# Editing a minibinder against PTS sugar transporter subunit IIA

This site on bacterial PTS sugar transporter subunit IIA poses a mixed chemical problem. Greasy leucine and valine side chains lie among positively charged arginines, glutamines and exposed loop backbone, so covering the nonpolar surface also takes water away from polar groups.

Target sequence: MYTLARMCPIEDILLHAKVQNVHQLFECAAQHLWHRYGLTSQSVAERLAKREKLGSTGLGQGVAIPHARISGLQVPLALFIRPEHPIAFDAPDGKPVGELFLLLVPEHAHQSHLQLLADAVRLFSTRAFRETLRAATTPGDVRRLLLDSQPS

The 68-residue minibinder meets this surface with its second and third helices.

Starting sequence: FEGYTDEETVDKIIEGVRKAMPSLTPEDAAEVRQFLIRNIEKILDAGNEKAADRLTIFLLIFEFANAQ

Structure prediction before any mutation:
Amino acid sequence: MYTLARMCPIEDILLHAKVQNVHQLFECAAQHLWHRYGLTSQSVAERLAKREKLGSTGLGQGVAIPHARISGLQVPLALFIRPEHPIAFDAPDGKPVGELFLLLVPEHAHQSHLQLLADAVRLFSTRAFRETLRAATTPGDVRRLLLDSQPS
Amino acid sequence: FEGYTDEETVDKIIEGVRKAMPSLTPEDAAEVRQFLIRNIEKILDAGNEKAADRLTIFLLIFEFANAQ
Repeated sequence: MYTLARMCPIEDILLHAKVQNVHQLFECAAQHLWHRYGLTSQSVAERLAKREKLGSTGLGQGVAIPHARISGLQVPLALFIRPEHPIAFDAPDGKPVGELFLLLVPEHAHQSHLQLLADAVRLFSTRAFRETLRAATTPGDVRRLLLDSQPS
Repeated sequence: FEGYTDEETVDKIIEGVRKAMPSLTPEDAAEVRQFLIRNIEKILDAGNEKAADRLTIFLLIFEFANAQ
């Protein structure tokens, strides 16, 4: 059983990321996940970019849920990134994105992995959650918010 | 969907769900979510990543719309 909070430990919450565009964001994510989990047998950045080309994962209101299927991955992984400044992400409302919840899943689909994506979209689409998230200034506060926001 | 490609199946699912969206109750929305998830999994298991990704994009749109 996977929950958004279980998938995103404090070490995978990156505030103040020094990235200026989506390419740099995906490279930052790939480097972080390589250091944390050893995902060196495939290009995480390339899979995220390939998925993003099919259609933006920006939801609007400054939020995006980038995601990709990763060959060789055994369990889902999540990474939250807040860049120092919002970046252009081709979101449907034309606004730059400053809160990004990246979800990497095993290559063979499982309904629990797709449910996790659906849960993330529902949560980040909630205005009260986004307002609280923007006010959170430490990784601990972000993780606590994820824990408190688990689906009922 | 005998005789339909995965792409045609995705088109029909998206069309049908879009027509139903204005009248969905929260309980109906949960059922539609599971229907979408099951079909994404089925299409991906058949090896058609592109069609599965198209339906996954629609899942994101669906969830965002229902959260409003």

All structures and binding changes here come from a computational model that assesses predicted interfaces; none is measured. Each mutant is compared with the baseline, the best design up to that point.

## R38S + Q68Y

Binder Arg38, on helix 2, grazes target Gln111, while the terminal Gln68 grazes target Ser125. What happens when they become serine and tyrosine?

Predicted binding is reduced. The model cannot place this mutant reliably, so no contacts explain the loss, and neither edit can be singled out.

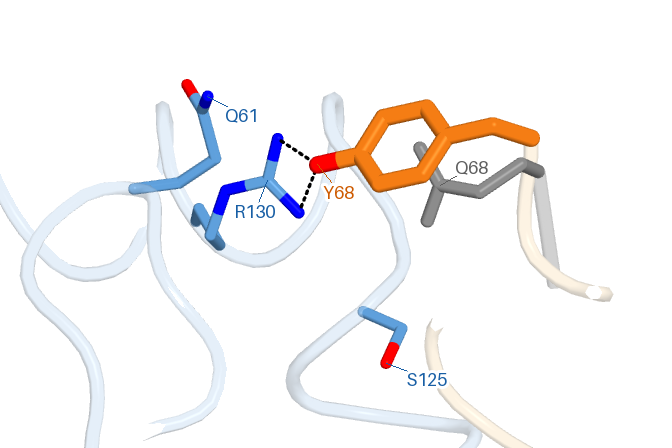
Q68Y near target Gln61, Ser125 and Arg130, with the old side chain gray, the new one orange and target residues blue. Dashes in these pictures mark polar contacts in a single prediction; the text goes by what most predictions agree on, which may be fewer bonds.

## I40T + E49F

Binder Ile40, on helix 2, rests against target Leu114, and Glu49, on helix 3, forms a salt bridge with target Arg47 near the like-charged Glu107. How do threonine and phenylalanine compare?

The pair is expected to hurt, and no dependable pose emerges. Lost nonpolar contact, lost charge pairing or both could be responsible.

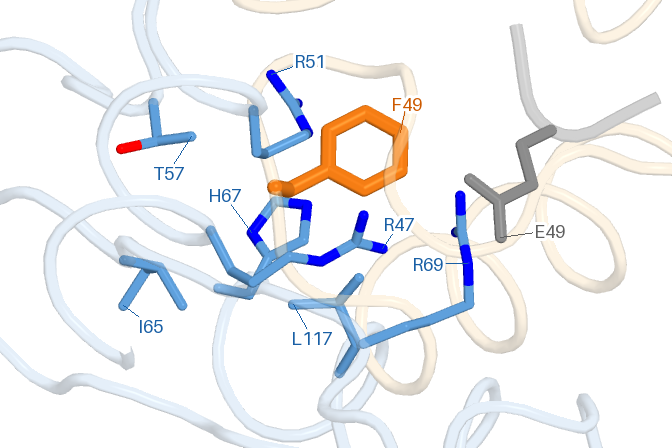
E49F laid onto the earlier design's pose, with target residues including Arg47, Arg51 and Arg69.

## E41Q

Binder Glu41, on helix 2, hydrogen-bonds to the side chain and backbone of target Gln111. What does a neutral amide of similar size do here?

Predicted binding is greatly improved, and E41Q enters the baseline. Gln41 hydrogen-bonds to the backbone of target Ala109 and Gln111 and lies against His110 and Gln111. An amide can donate as well as accept hydrogen bonds, which probably suits this loop backbone while avoiding the cost of burying a charge.

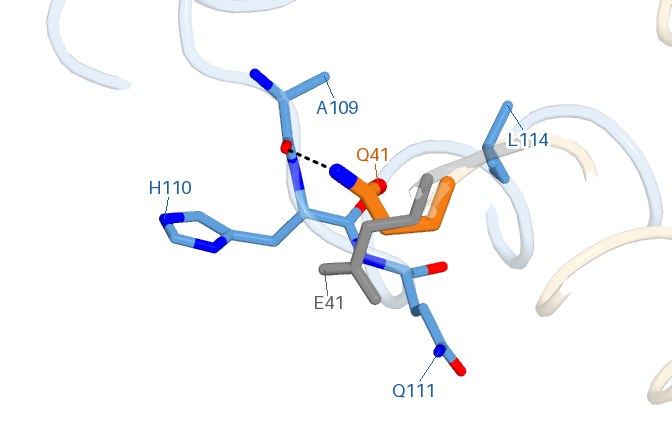
E41Q beside target Ala109, His110, Gln111 and Leu114.

## E63R + Q68K

Binder Glu63, on helix 3, touches target Ala118, Val121 and Arg122, and Gln68 now hydrogen-bonds to the backbone of target Ser125. What follows if both become positively charged?

This mutant is expected to be a much weaker binder. Its placement is uncertain, but repulsion from target Arg122 is a plausible contributor.

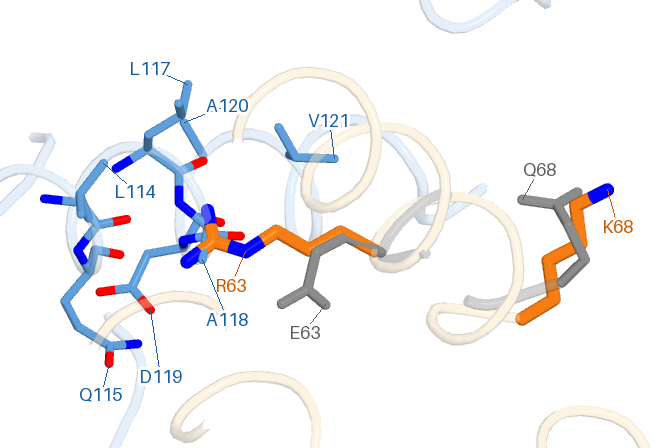
E63R + Q68K laid onto the earlier design's pose, with target residues including Ala118, Asp119 and Val121.

## R38Q + A67D

Binder Arg38 only brushes target Gln111, while Ala67, at the end of helix 3, sits against target Ser125. How do glutamine and aspartate fare?

Predicted binding is far weaker, with no trustworthy pose. Aspartate may be costly to press against the target where a methyl group sat, although the loss of Arg38 could also matter.

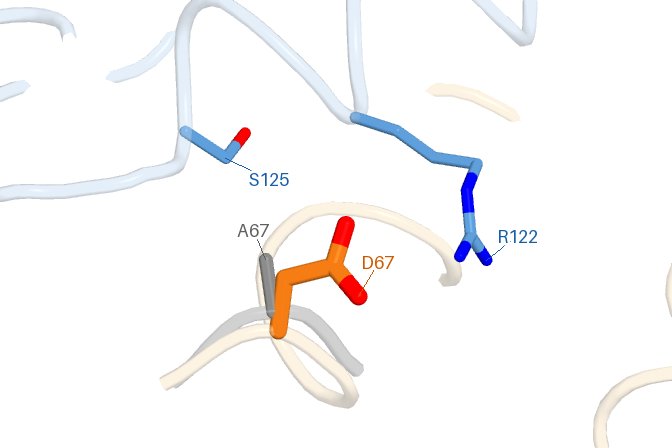
A67D near target Arg122 and Ser125.

## I40L + E49N

Binder Ile40 contacts target Leu114, and in this baseline Glu49 pairs with target Arg47 and Arg69. What is the effect of leucine and a neutral asparagine?

Together they are expected to hurt badly, and the model settles on no clear arrangement. Both mutants that remove Glu49 lose ground, suggesting that its charge matters, but both also alter Ile40.

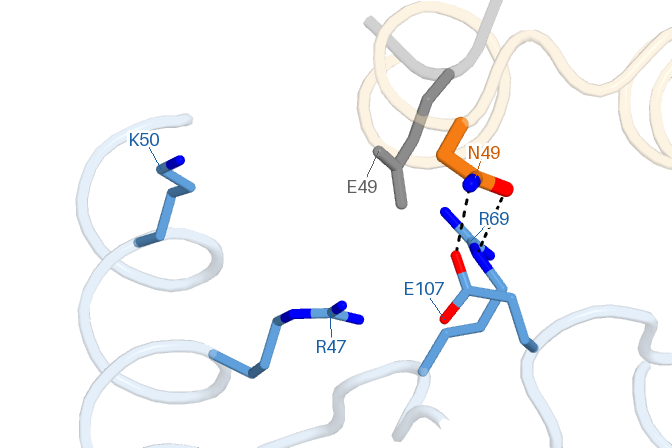
E49N with target Arg47, Lys50, Arg69 and Glu107.

## I37K

Binder Ile37, on helix 2, nestles against Gln111, Leu114 and Gln115 of a target helix. How does lysine behave there?

Predicted binding is sharply reduced. No reliable complex is available to inspect, but a flexible, charged side chain is probably a poor cover for target Leu114.

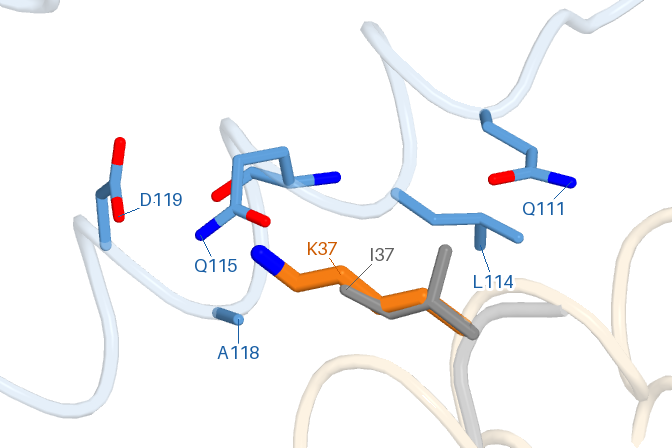
I37K laid onto the earlier design's pose, with target residues including Gln111, Leu114 and Gln115.

## I37L

Leucine has the same size and nonpolar character as binder Ile37. What happens when it faces target Gln111, Leu114 and Gln115 instead?

A much weaker binder is expected, again without a well-defined pose. Isoleucine branches closer to the backbone than leucine does, so the position seems to depend on shape as well as greasiness.

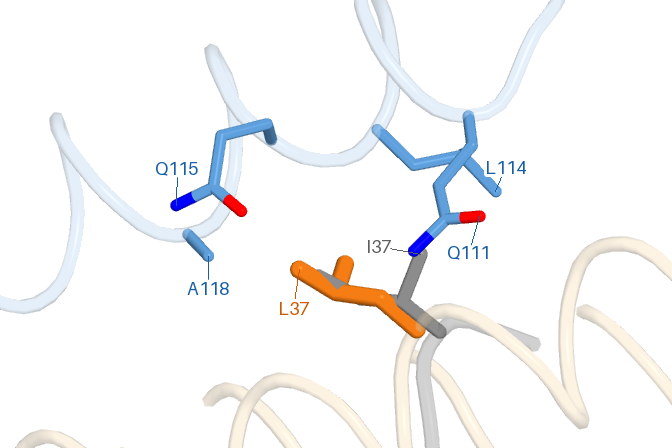
I37L beside target Gln111, Leu114, Gln115 and Ala118.

## Q41M

Binder Gln41 hydrogen-bonds to the backbone of target Ala109 and Gln111. What does methionine, similar in length but nonpolar, change?

The edit greatly reduces predicted binding. Met41 touches target Ala109, His110, Gln111 and Leu114, but the hydrogen bonds are gone. Filling the space apparently cannot make up for leaving the backbone without a polar partner.

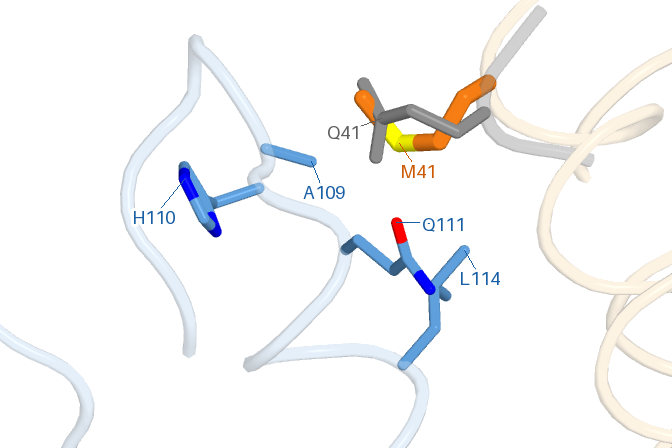
Q41M with target Ala109, His110, Gln111 and Leu114.

## Q41I

Besides bonding to the backbone, binder Gln41 leans on target His110 and Gln111. How does the shorter, branched isoleucine compare?

Predicted binding is much weaker. Ile41 contacts target Gln111 and Leu114 without hydrogen bonding. Elsewhere, binder Gln34 gains a hydrogen bond to target Gln111, and binder Leu60 loses touch with target Leu59. As with methionine, the missing amide is the likely cause.

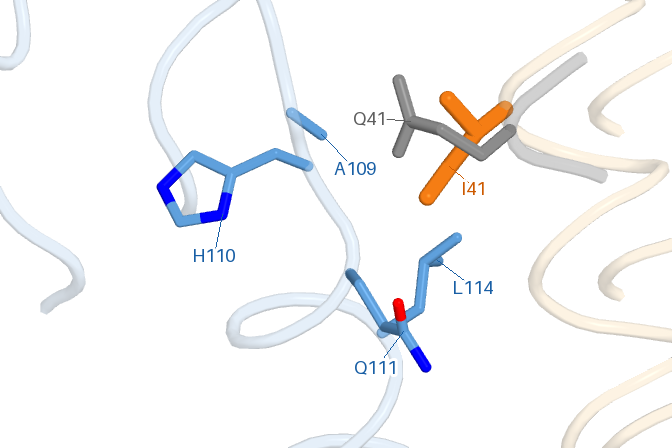
Q41I near target Ala109, His110, Gln111 and Leu114.

## I57N + F64A

On helix 3, binder Ile57 lies against target Arg51, Leu54 and Gly55, and Phe64 against target Leu59 and Ser125. What comes of trading these nonpolar residues for asparagine and alanine?

Predicted binding is improved, and both edits join E41Q in the baseline. Asn57 hydrogen-bonds to target Arg51 and the backbone of Leu54, while Ala64 hardly reaches target Val121 and Ser125. Binder Asp53 gains a salt bridge to Arg51, and binder Gln68 loses its bond to Ser125. A better polar match around Arg51 may explain the gain, though neither edit is tested alone.

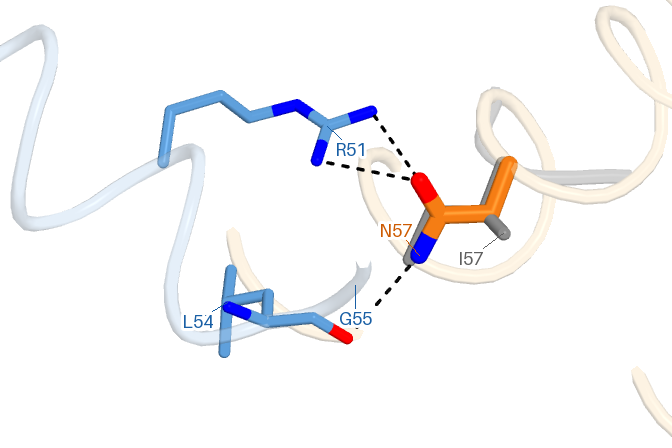
I57N beside target Arg51, Leu54 and Gly55.

## R38H

Binder Arg38 still makes only glancing contact with target Gln111. What does histidine do in its place?

Predicted binding is essentially unchanged, so the baseline keeps arginine. His38 skims Gln111 just as lightly, which fits a position at the margin of the interface.

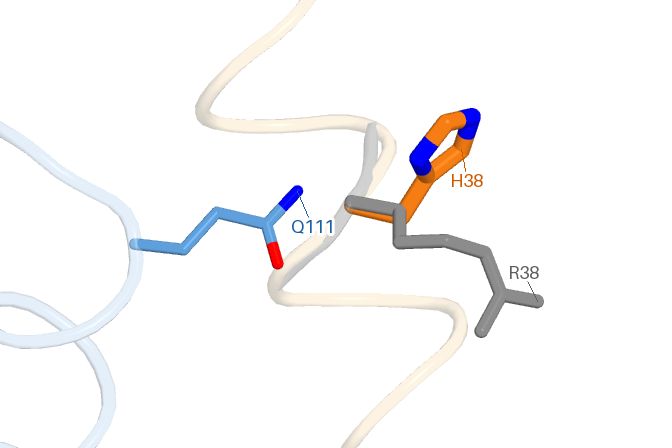
R38H near target Gln111.

## L60M + I61Y

Binder Leu60, on helix 3, sits among target Thr57, Leu59, His67, Leu117 and Val121, while its neighbour Ile61 has no consistent target contact. How do methionine and tyrosine fare?

The mutant is expected to be a stronger binder and becomes the baseline. Met60 keeps those partners except Leu59, and Tyr61 likewise has no lasting contact. Flexible methionine may fit more comfortably, but the contacts neither explain the gain nor assign it to one edit.

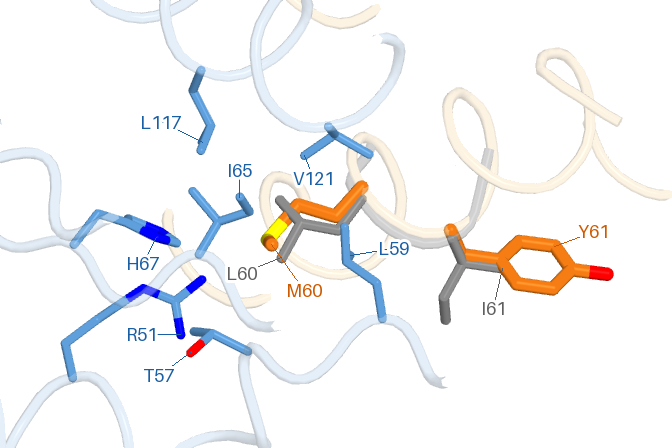
L60M + I61Y with target residues including Thr57, Leu59, His67, Leu117 and Val121.

## I37L + D53G

Binder Ile37 meets target Gln111, Leu114 and Gln115. Binder Asp53, on helix 3, forms salt bridges with target Arg51 and Arg69 and touches Leu54. What results from leucine and glycine?

Predicted binding is greatly reduced. Leu37 keeps the same neighbours, but Gly53 loses the salt bridges and scarcely reaches Arg51 and Leu54. Binder Gln41 also stops resting on target Gln111. Lost charge and a more flexible helix may contribute, although I37L alone is costly in an earlier baseline.

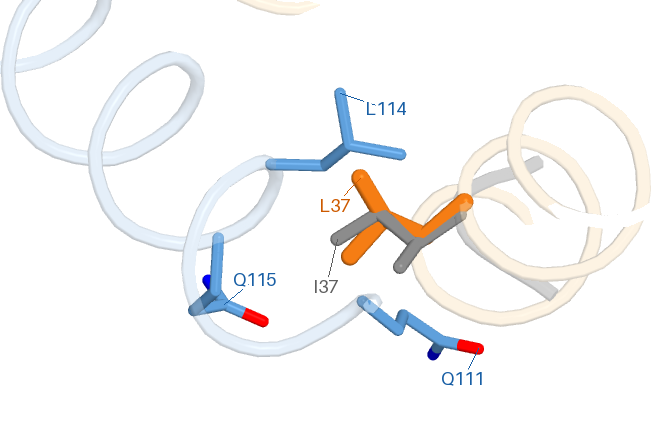
I37L with target Gln111, Leu114 and Gln115.

## I37M + D53N

What if binder Ile37, against the same target helix, becomes methionine, while Asp53, paired with target Arg51 and Arg69, becomes asparagine?

These edits are expected to hurt severely. Met37 retains isoleucine's partners, and Asn53 touches target Arg51 and Leu54 without salt bridges. Binder Gln41 again loses its packing against target Gln111. The result is consistent with a need for charge at binder position 53, but the altered shape at 37 could also account for it.

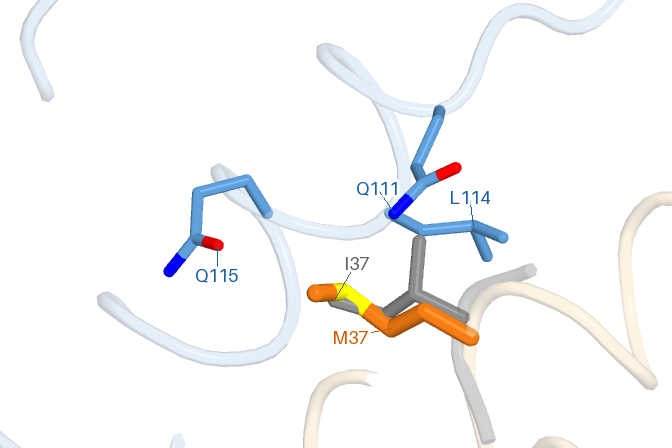
I37M beside target Gln111, Leu114 and Gln115.

## E63Y

In this baseline, binder Glu63 contacts target Ala118 and Val121 and forms a salt bridge with Arg122. How does an aromatic ring compare?

Predicted binding is far weaker. Tyr63 touches the same residues but cannot form the salt bridge. Binder Gln41 loses its hydrogen bond to target Ala109, and binder Ile37 and Ala67 lose contact with target Gln115 and Arg122, respectively. New contacts of Gln41 with target Leu114 and binder Met60 with target Leu59 do not compensate. The bulky ring may shift the whole binder.

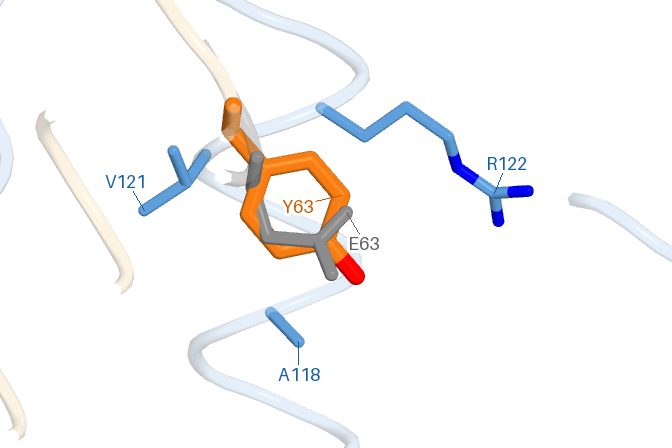
E63Y near target Ala118, Val121 and Arg122.

## E41Q + I57N + L60M + I61Y + F64A

The best design overall carries these five edits and is expected to be a much stronger binder than the start.

Final sequence: FEGYTDEETVDKIIEGVRKAMPSLTPEDAAEVRQFLIRNIQKILDAGNEKAADRLTNFLMYFEAANAQ

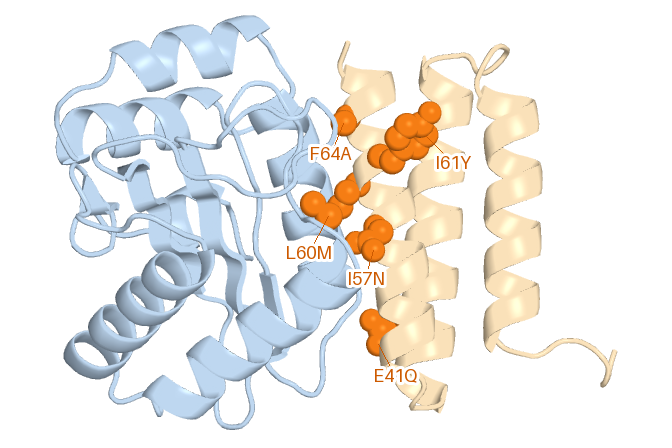
The final complex, with the target pale blue, the binder pale orange and the side chains that differ from the start as orange spheres.

## What this target wants from a binder

On binder helix 2, the predictions most clearly favor glutamine at position 41, where it bonds to the backbone of target Ala109 and Gln111. They also favor isoleucine at 37, which covers target Leu114 alongside binder Ile40.

On helix 3, they favor acidic side chains facing the target's arginines: Glu49 toward Arg47 and Arg69, Asp53 toward Arg51 and Arg69, and Glu63 toward Arg122. The preferred design also has a polar Asn57 beside target Arg51, a nonpolar Met60 against target Leu117 and Val121, and small alanines at 64 and 67. Apart from Glu63, the evidence on this helix comes from paired edits and is less certain.

The predictions argue against acidic or nonpolar replacements for binder Gln41, against even conservative changes to Ile37, and against neutralizing or reversing the acidic positions. A replacement can touch the same target residues and still be predicted to bind far more weakly when a hydrogen bond or charge pair is missing.